Nanobody design against a bacterial SWIB domain-containing protein

The target was a bacterial SWIB domain-containing protein: MAKENSAFMKPLKVSPELAAIVGAGPMPRSEVVKKLWMYIKGDEYENDAGKKGSDLRKGPTLQDSKNKRNINADEALKKVFDGKAVVNMFEMTKLVSKHLS

The starting nanobody, numbered sequentially along its chain: QVQLVESGGGSVQAGGSLRLSCAASGNTKKIEFKGWFRQGPGKEREGVASIDNDFLMPYYTDSVKGRFTISQDNAKNTIYLQMNSLKPEDTAMYFCAGGRWRRKGGRLTLVPAYWGRGTQVTVSS

A model of the two together, with the target as the first chain:
Amino acid sequence: MAKENSAFMKPLKVSPELAAIVGAGPMPRSEVVKKLWMYIKGDEYENDAGKKGSDLRKGPTLQDSKNKRNINADEALKKVFDGKAVVNMFEMTKLVSKHLS
Amino acid sequence: QVQLVESGGGSVQAGGSLRLSCAASGNTKKIEFKGWFRQGPGKEREGVASIDNDFLMPYYTDSVKGRFTISQDNAKNTIYLQMNSLKPEDTAMYFCAGGRWRRKGGRLTLVPAYWGRGTQVTVSS
């Protein structure tokens, strides 16, 4: 079986600010993005066992109730979002990438 | 069973554009992510772009960032790869893949389980 040595699988360093959200690295960018989504959804995330909740954060979704593409940052996420209280999903991708190396 | 069918490949000059499509059919509820992989001549297969079924936050390998865009049409069970500013280095067989996240000990691993047959992209200089 050929080893998947793509950018999907390359472990990256995770900044301390981002690690407070998704856990310490190193980890692949794809894993970081998935864990970030789990953190954002909190109790609304359904895990592999079919149970609601996230090991990363317990609480209501951080998605805005009127526009689910907008994320309302908590204090920990603001440190990753350059202090912004609300970011859309495109902005989030760019901001998170600054915290991976 | 899941079937993934790619289309849209072909030959273009450097700087050109192509749009790949991947239609999914069958029991697609098992698929948690979809993505594009490619394999160039004499090279290992590499991931190009991916998108998770639960959110529209795409991921790209560095060599294509800013040039390629993945998107999806959930009504048609189809994902797309818009490829702009193509380079000879982008020459490869492009595969659509679908899979699941494996969860173990606080780590998550992408497991591509379903593959299309591929569509050839050739970029001449």

All structures and binding effects came from evaluating modelled interfaces, and none was measured.

The first variant, F55P and L56G in CDR2 with W101H in CDR3, was predicted to bind far worse than the starting design. Binder F55 had rested against target V33, K34 and W37, and binder W101 against target S30, E31 and K34. The model could not place the variant reliably, perhaps because shrinking these side chains together removed too much nonpolar surface.

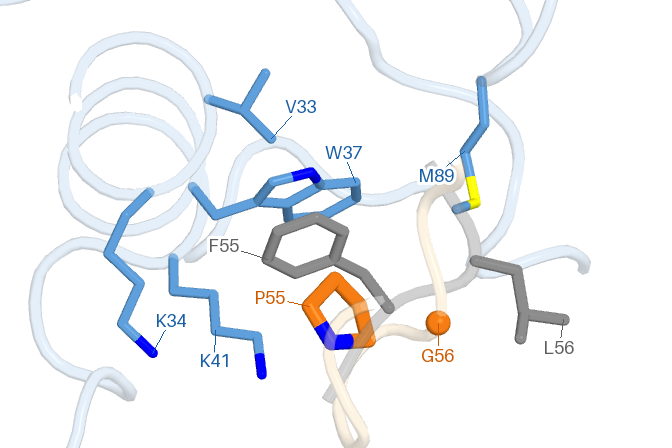
F55P and L56G near target V33, K34, W37 and M89, with old side chains gray, new ones orange and target residues blue. Each close-up shows one of several predicted models, with close polar atoms joined by dashes; the text counts only contacts that most of the models share.

D52F and F55I in CDR2, with R100K in CDR3, scored above the starting design and became the incumbent. Binder I55 kept the phenylalanine's contacts, while F52 gave up a salt bridge to target K34 and K100 found no steady partner. Elsewhere, the binder's framework gained contacts with target N5 and M9. No single substitution could be credited.

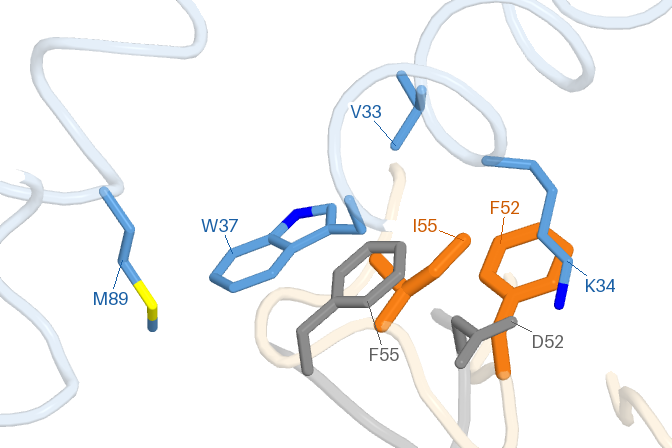
F55I and D52F beside target V33, K34, W37 and M89.

R103G and L108F, both in CDR3, were predicted to be harmful. Binder F108 kept the leucine's backbone hydrogen bond to target E31 and extended its reach to M38. However, salt bridges from binder R103 to target D55 and from binder D54 to target K34 disappeared, which may have outweighed the added packing.

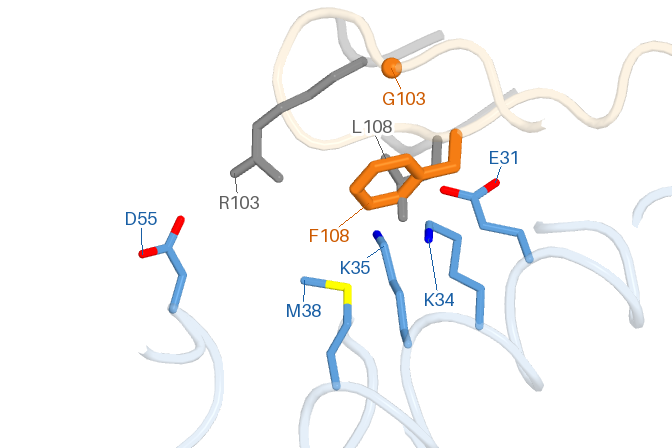
L108F and R103G with target E31, K34, K35, M38 and D55.

With R107Q, T109V and P112K in CDR3, the nanobody was far less likely to bind, by the model, and had no dependable pose. In the incumbent, R107 formed a salt bridge with target E31 and a hydrogen bond to the backbone of target P26, while P112 touched target M9. Glutamine cannot form that salt bridge, and lysine put a charge where a nonpolar contact had been.

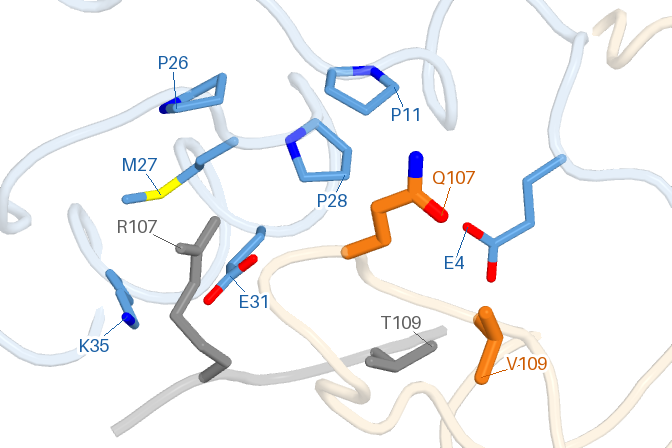
R107Q and T109V laid onto the earlier design's pose, with target P26, E31 and K35.

M57T in CDR2 and W101S in CDR3 scored far below the incumbent. Binder M57 had lain against target M89 and F90, and binder W101 against target S30, E31 and K34. Short polar side chains probably could not fill either site, and no convincing complex emerged.

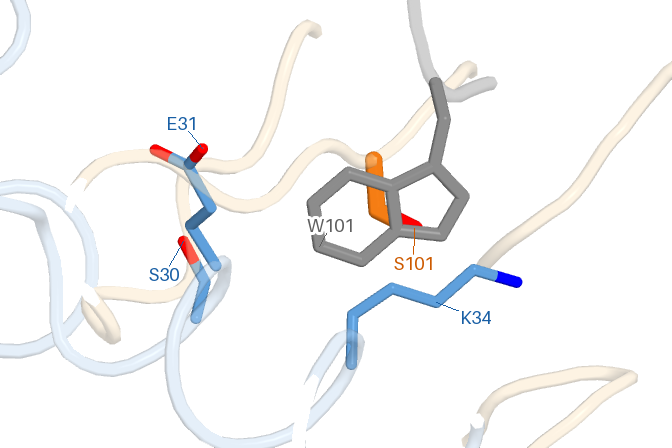
W101S laid onto the earlier design's pose, with target S30, E31 and K34.

The CDR3 combination R107L, L108G and T109V was predicted to bind much worse, again without a trustworthy pose. It removed both the arginine's charge and the leucine side chain that had covered target E31, K34 and K35. Glycine may also have loosened the loop.

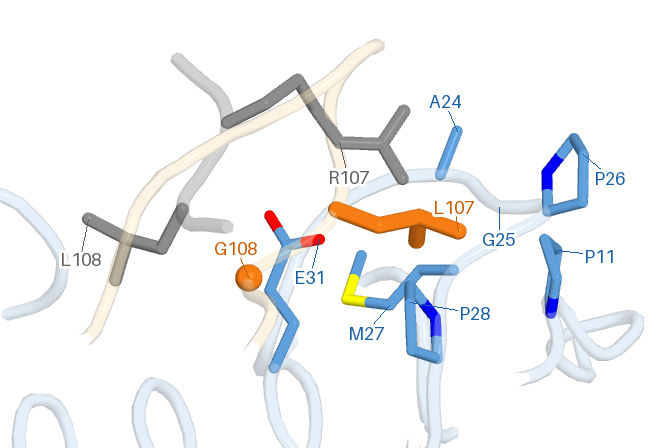
R107L and L108G laid onto the earlier design's pose, near target P26, P28 and E31.

E32L in CDR1, with R107N and L108I in CDR3, was predicted to be very harmful. Binder E32 had sat near the like-charged target D48, but any relief from removing its charge did not rescue the variant, whose placement was uncertain. Losing the arginine's salt bridge, or branching the side chain at binder position 108, may have disturbed the fit at target E31.

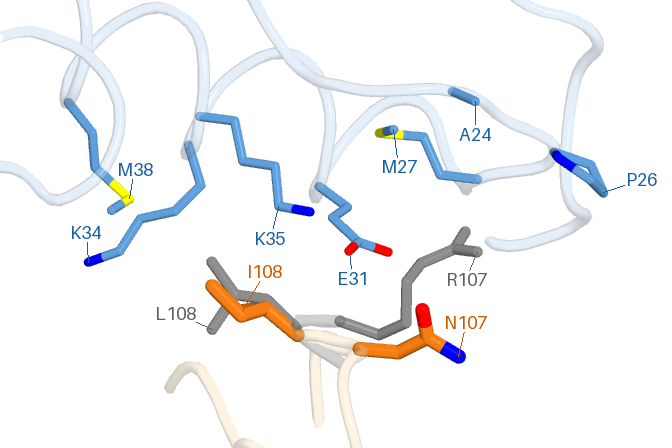
L108I and R107N near target P26, E31, K34 and K35.

L56Y in CDR2, with G106A and T109V in CDR3, scored below the incumbent. Binder L56 had fitted against target W37, R69 and M89, whereas the bulkier tyrosine met only F90 in a shifted pose, suggesting a poorer fit. Binder A106 kept its backbone hydrogen bond to target K35, and V109 stayed off the interface.

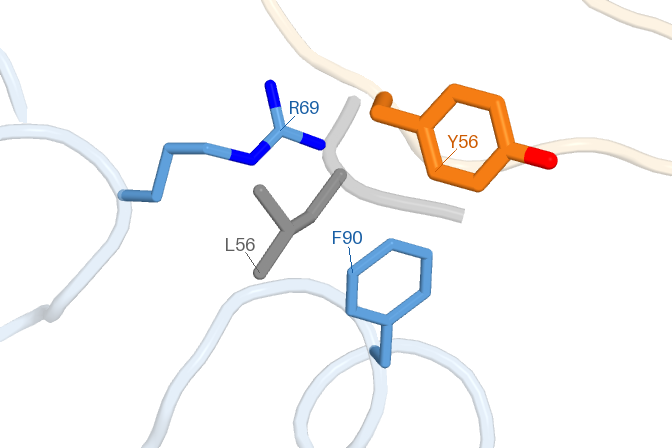
L56Y with target R69 and F90, the old binder laid onto the new pose.

L56F and Y59L in CDR2, with L110S in CDR3, made binding less likely, by the model. Binder F56 only grazed target R69 and M89, and S110 gave up the leucine's packing with target F8 and M9. Binder L59 held target F8 and R29 and added S30 and V33, apparently too little to compensate.

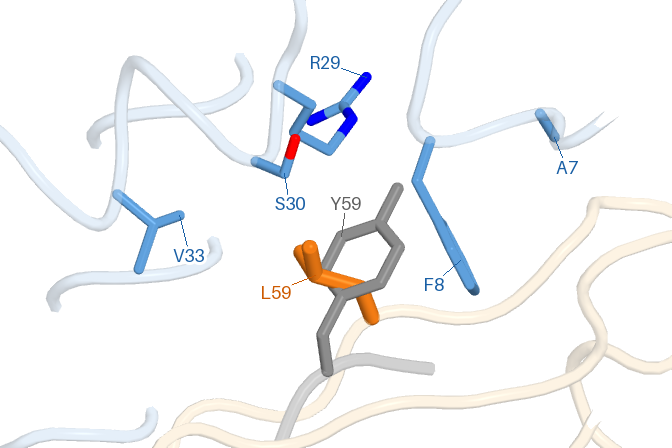
Y59L among target A7, F8, R29, S30 and V33.

W101H, L108Y and P112I in CDR3 were predicted to bind better as a set and were carried forward. Binder H101 hydrogen-bonded to the backbone of target S30, Y108 extended the leucine's contacts to target M38, and I112 lost the proline's contact with target M9. The pose shifted, pairing binder E32 with target K34 and bringing binder F33 and S50 against target F8. W101H had also been in the first variant, so its effect may depend on its companions.

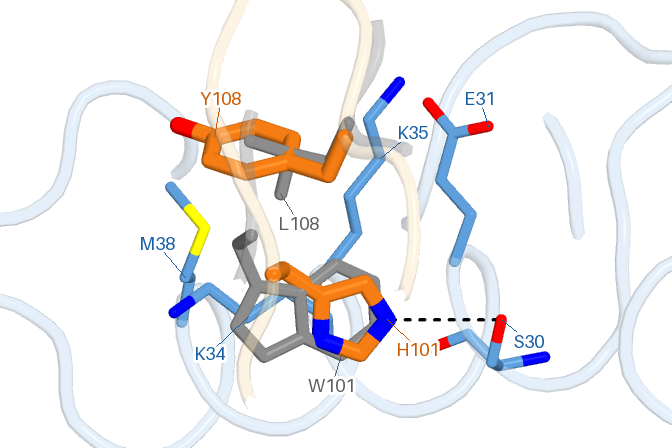
L108Y and W101H with target S30, E31, K34, K35 and M38.

D54E in CDR2, with G99M and G106R in CDR3, was predicted to be harmless but scored about level with the incumbent, which stayed. Binder E54 reached target W37, M99 found no partner, and R106 kept the backbone hydrogen bond to target K35. Binder H101 lost its hydrogen bond, so gains and losses may have cancelled.

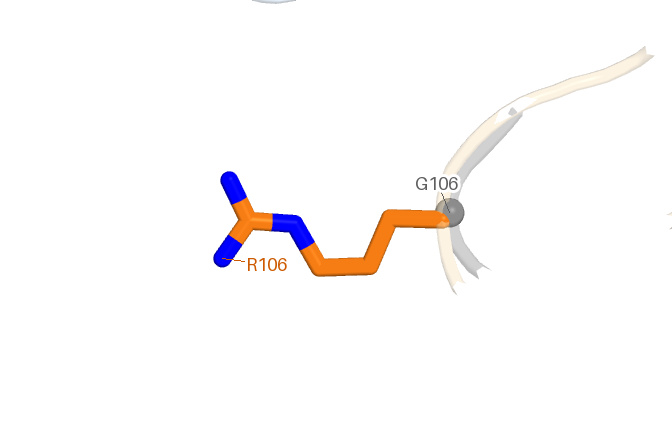
G106R, with no target residue close enough to be drawn.

Y59W in CDR2 and R107H in CDR3 were together predicted to be helpful, giving a new incumbent. The larger ring of binder W59 kept target A7, F8 and R29 and added T93, while binder I55 gained target L36 and M92. Binder H107 only brushed target E31, so the arginine's salt bridge was dispensable in this setting.

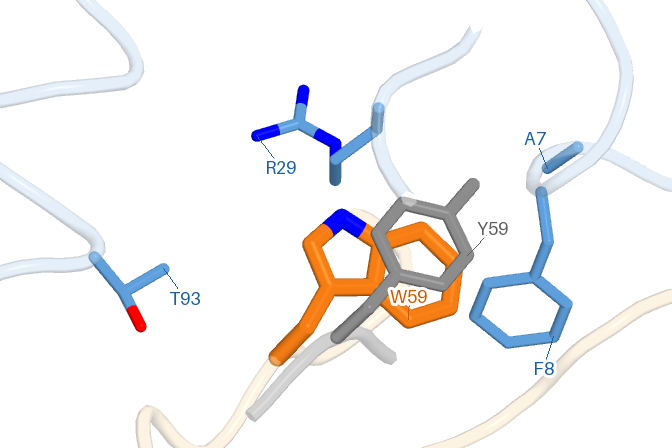
Y59W with target A7, F8, R29 and T93.

K34M in the binder's CDR1, with M57Y and W59Y in CDR2, scored far below that incumbent. Binder M57 had nestled among target V33, L36, M92 and V96, with a backbone hydrogen bond to T93. Binder Y57 touched only target V33 and T93, suggesting that a rigid ring fitted less well than a flexible chain. Binder Y59 retained only target F8, and binder position 34 had no steady contact before or after.

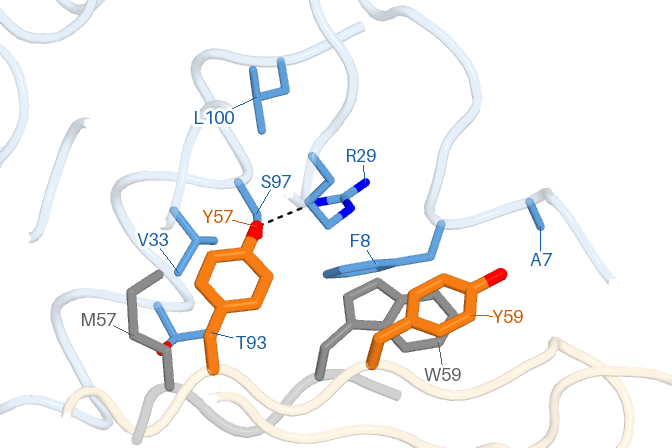
M57Y and W59Y with target A7, F8, R29, V33 and T93.

A variant with F33V in CDR1, S50R in CDR2 and I112F in CDR3 was much less likely to bind, by the model. Binder V33 lost the phenylalanine's contact with target F8, and F112 moved from target M9 to E4. Binder R50 still touched target F8 and gained a salt bridge to E4, but a large charged group may have suited this nonpolar spot poorly.

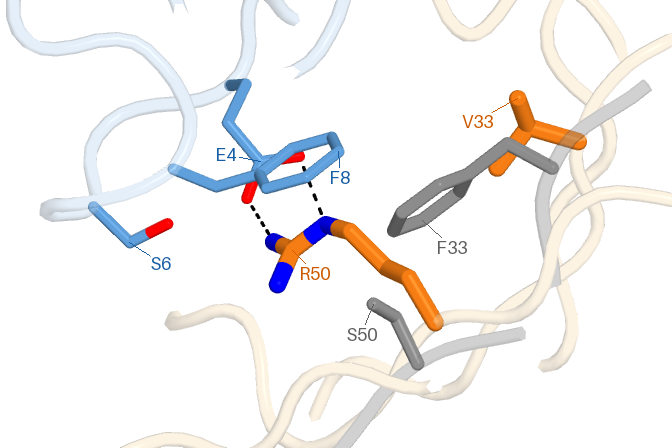
S50R and F33V near target E4, S6 and F8.

I55P and M57F in CDR2 were predicted to bind far worse. Binder P55 kept target W37 and picked up M89 but lost L36 and M92, while binder F57 lost target V96 and the hydrogen bond to T93. Neighbouring contacts went too, suggesting that proline, the ring or both had distorted the loop.

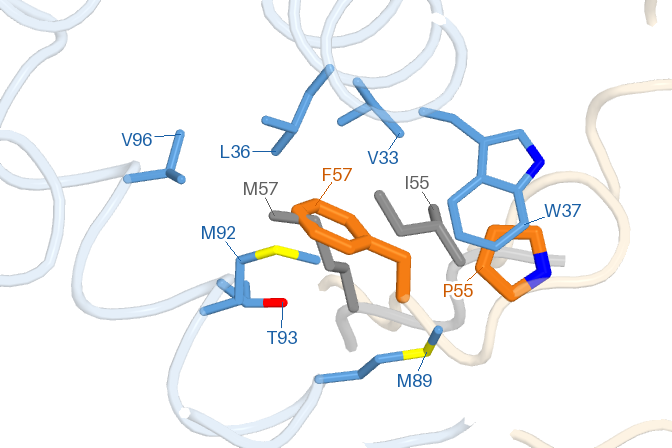
M57F and I55P against target V33, L36, W37, M92, T93 and V96.

S50A and W59Y in CDR2, with G106A in CDR3, scored below the incumbent. Binder A50 still met target F8, but Y59 fell short of target T93 and A106 lost the backbone hydrogen bond to target K35. Binder I55 and M57 also slipped from target L36 and M92, respectively, consistent with a looser CDR2 fit.

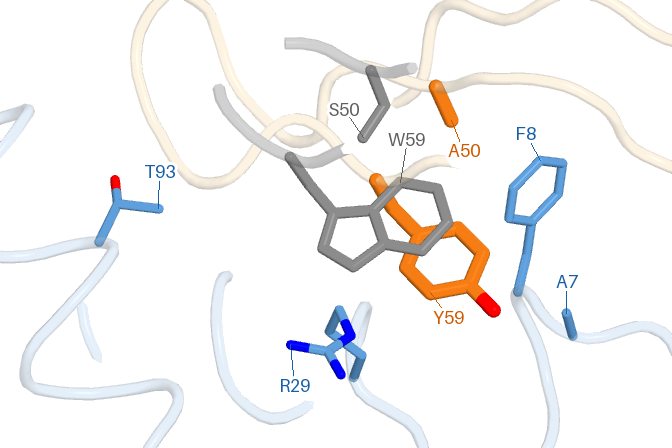
W59Y and S50A with target A7, F8, R29 and T93.

The best design carried D52F, F55I, Y59W, R100K, W101H, R107H, L108Y and P112I. It was predicted to bind far better than the start, with moderate confidence in its interface.

Its sequence: QVQLVESGGGSVQAGGSLRLSCAASGNTKKIEFKGWFRQGPGKEREGVASIFNDILMPWYTDSVKGRFTISQDNAKNTIYLQMNSLKPEDTAMYFCAGGKHRRKGGHYTLVIAYWGRGTQVTVSS

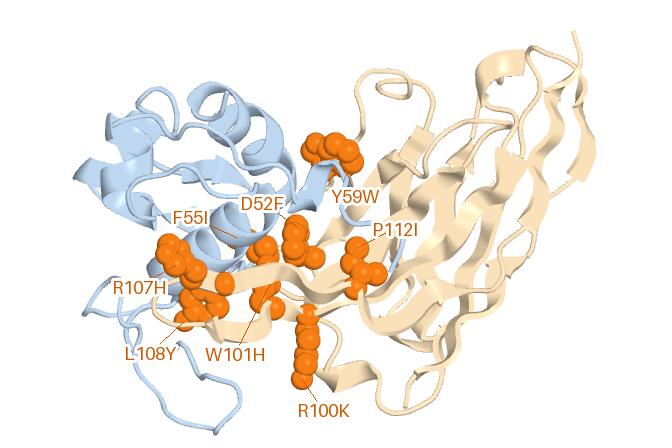
The whole final complex, target pale blue and binder pale orange, with side chains that differ from the start as orange spheres.

The predictions favor a nonpolar CDR2 against the target's helices, although every substitution was tested in combination. That means binder I55 at target L36, W37 and M92, binder L56 at target R69, M89 and F90, and flexible binder M57 among target V33, L36, M92 and V96. A large aromatic at binder 59 spans target A7, F8, R29 and T93, with binder F33, F37 and a small residue at 50 also covering target F8.

Along target S30 to M38, they favor binder H101 as a hydrogen-bond partner for S30, binder Y108 lying over K34, K35 and M38, and backbone hydrogen bonds from binder 106 and 108 to target K35 and E31. An acidic binder residue at 32 complements target K34. They disfavor combinations containing proline at binder 55, aromatic rings at 56 or 57, arginine at 50, or very small side chains at 101, 108 or 110.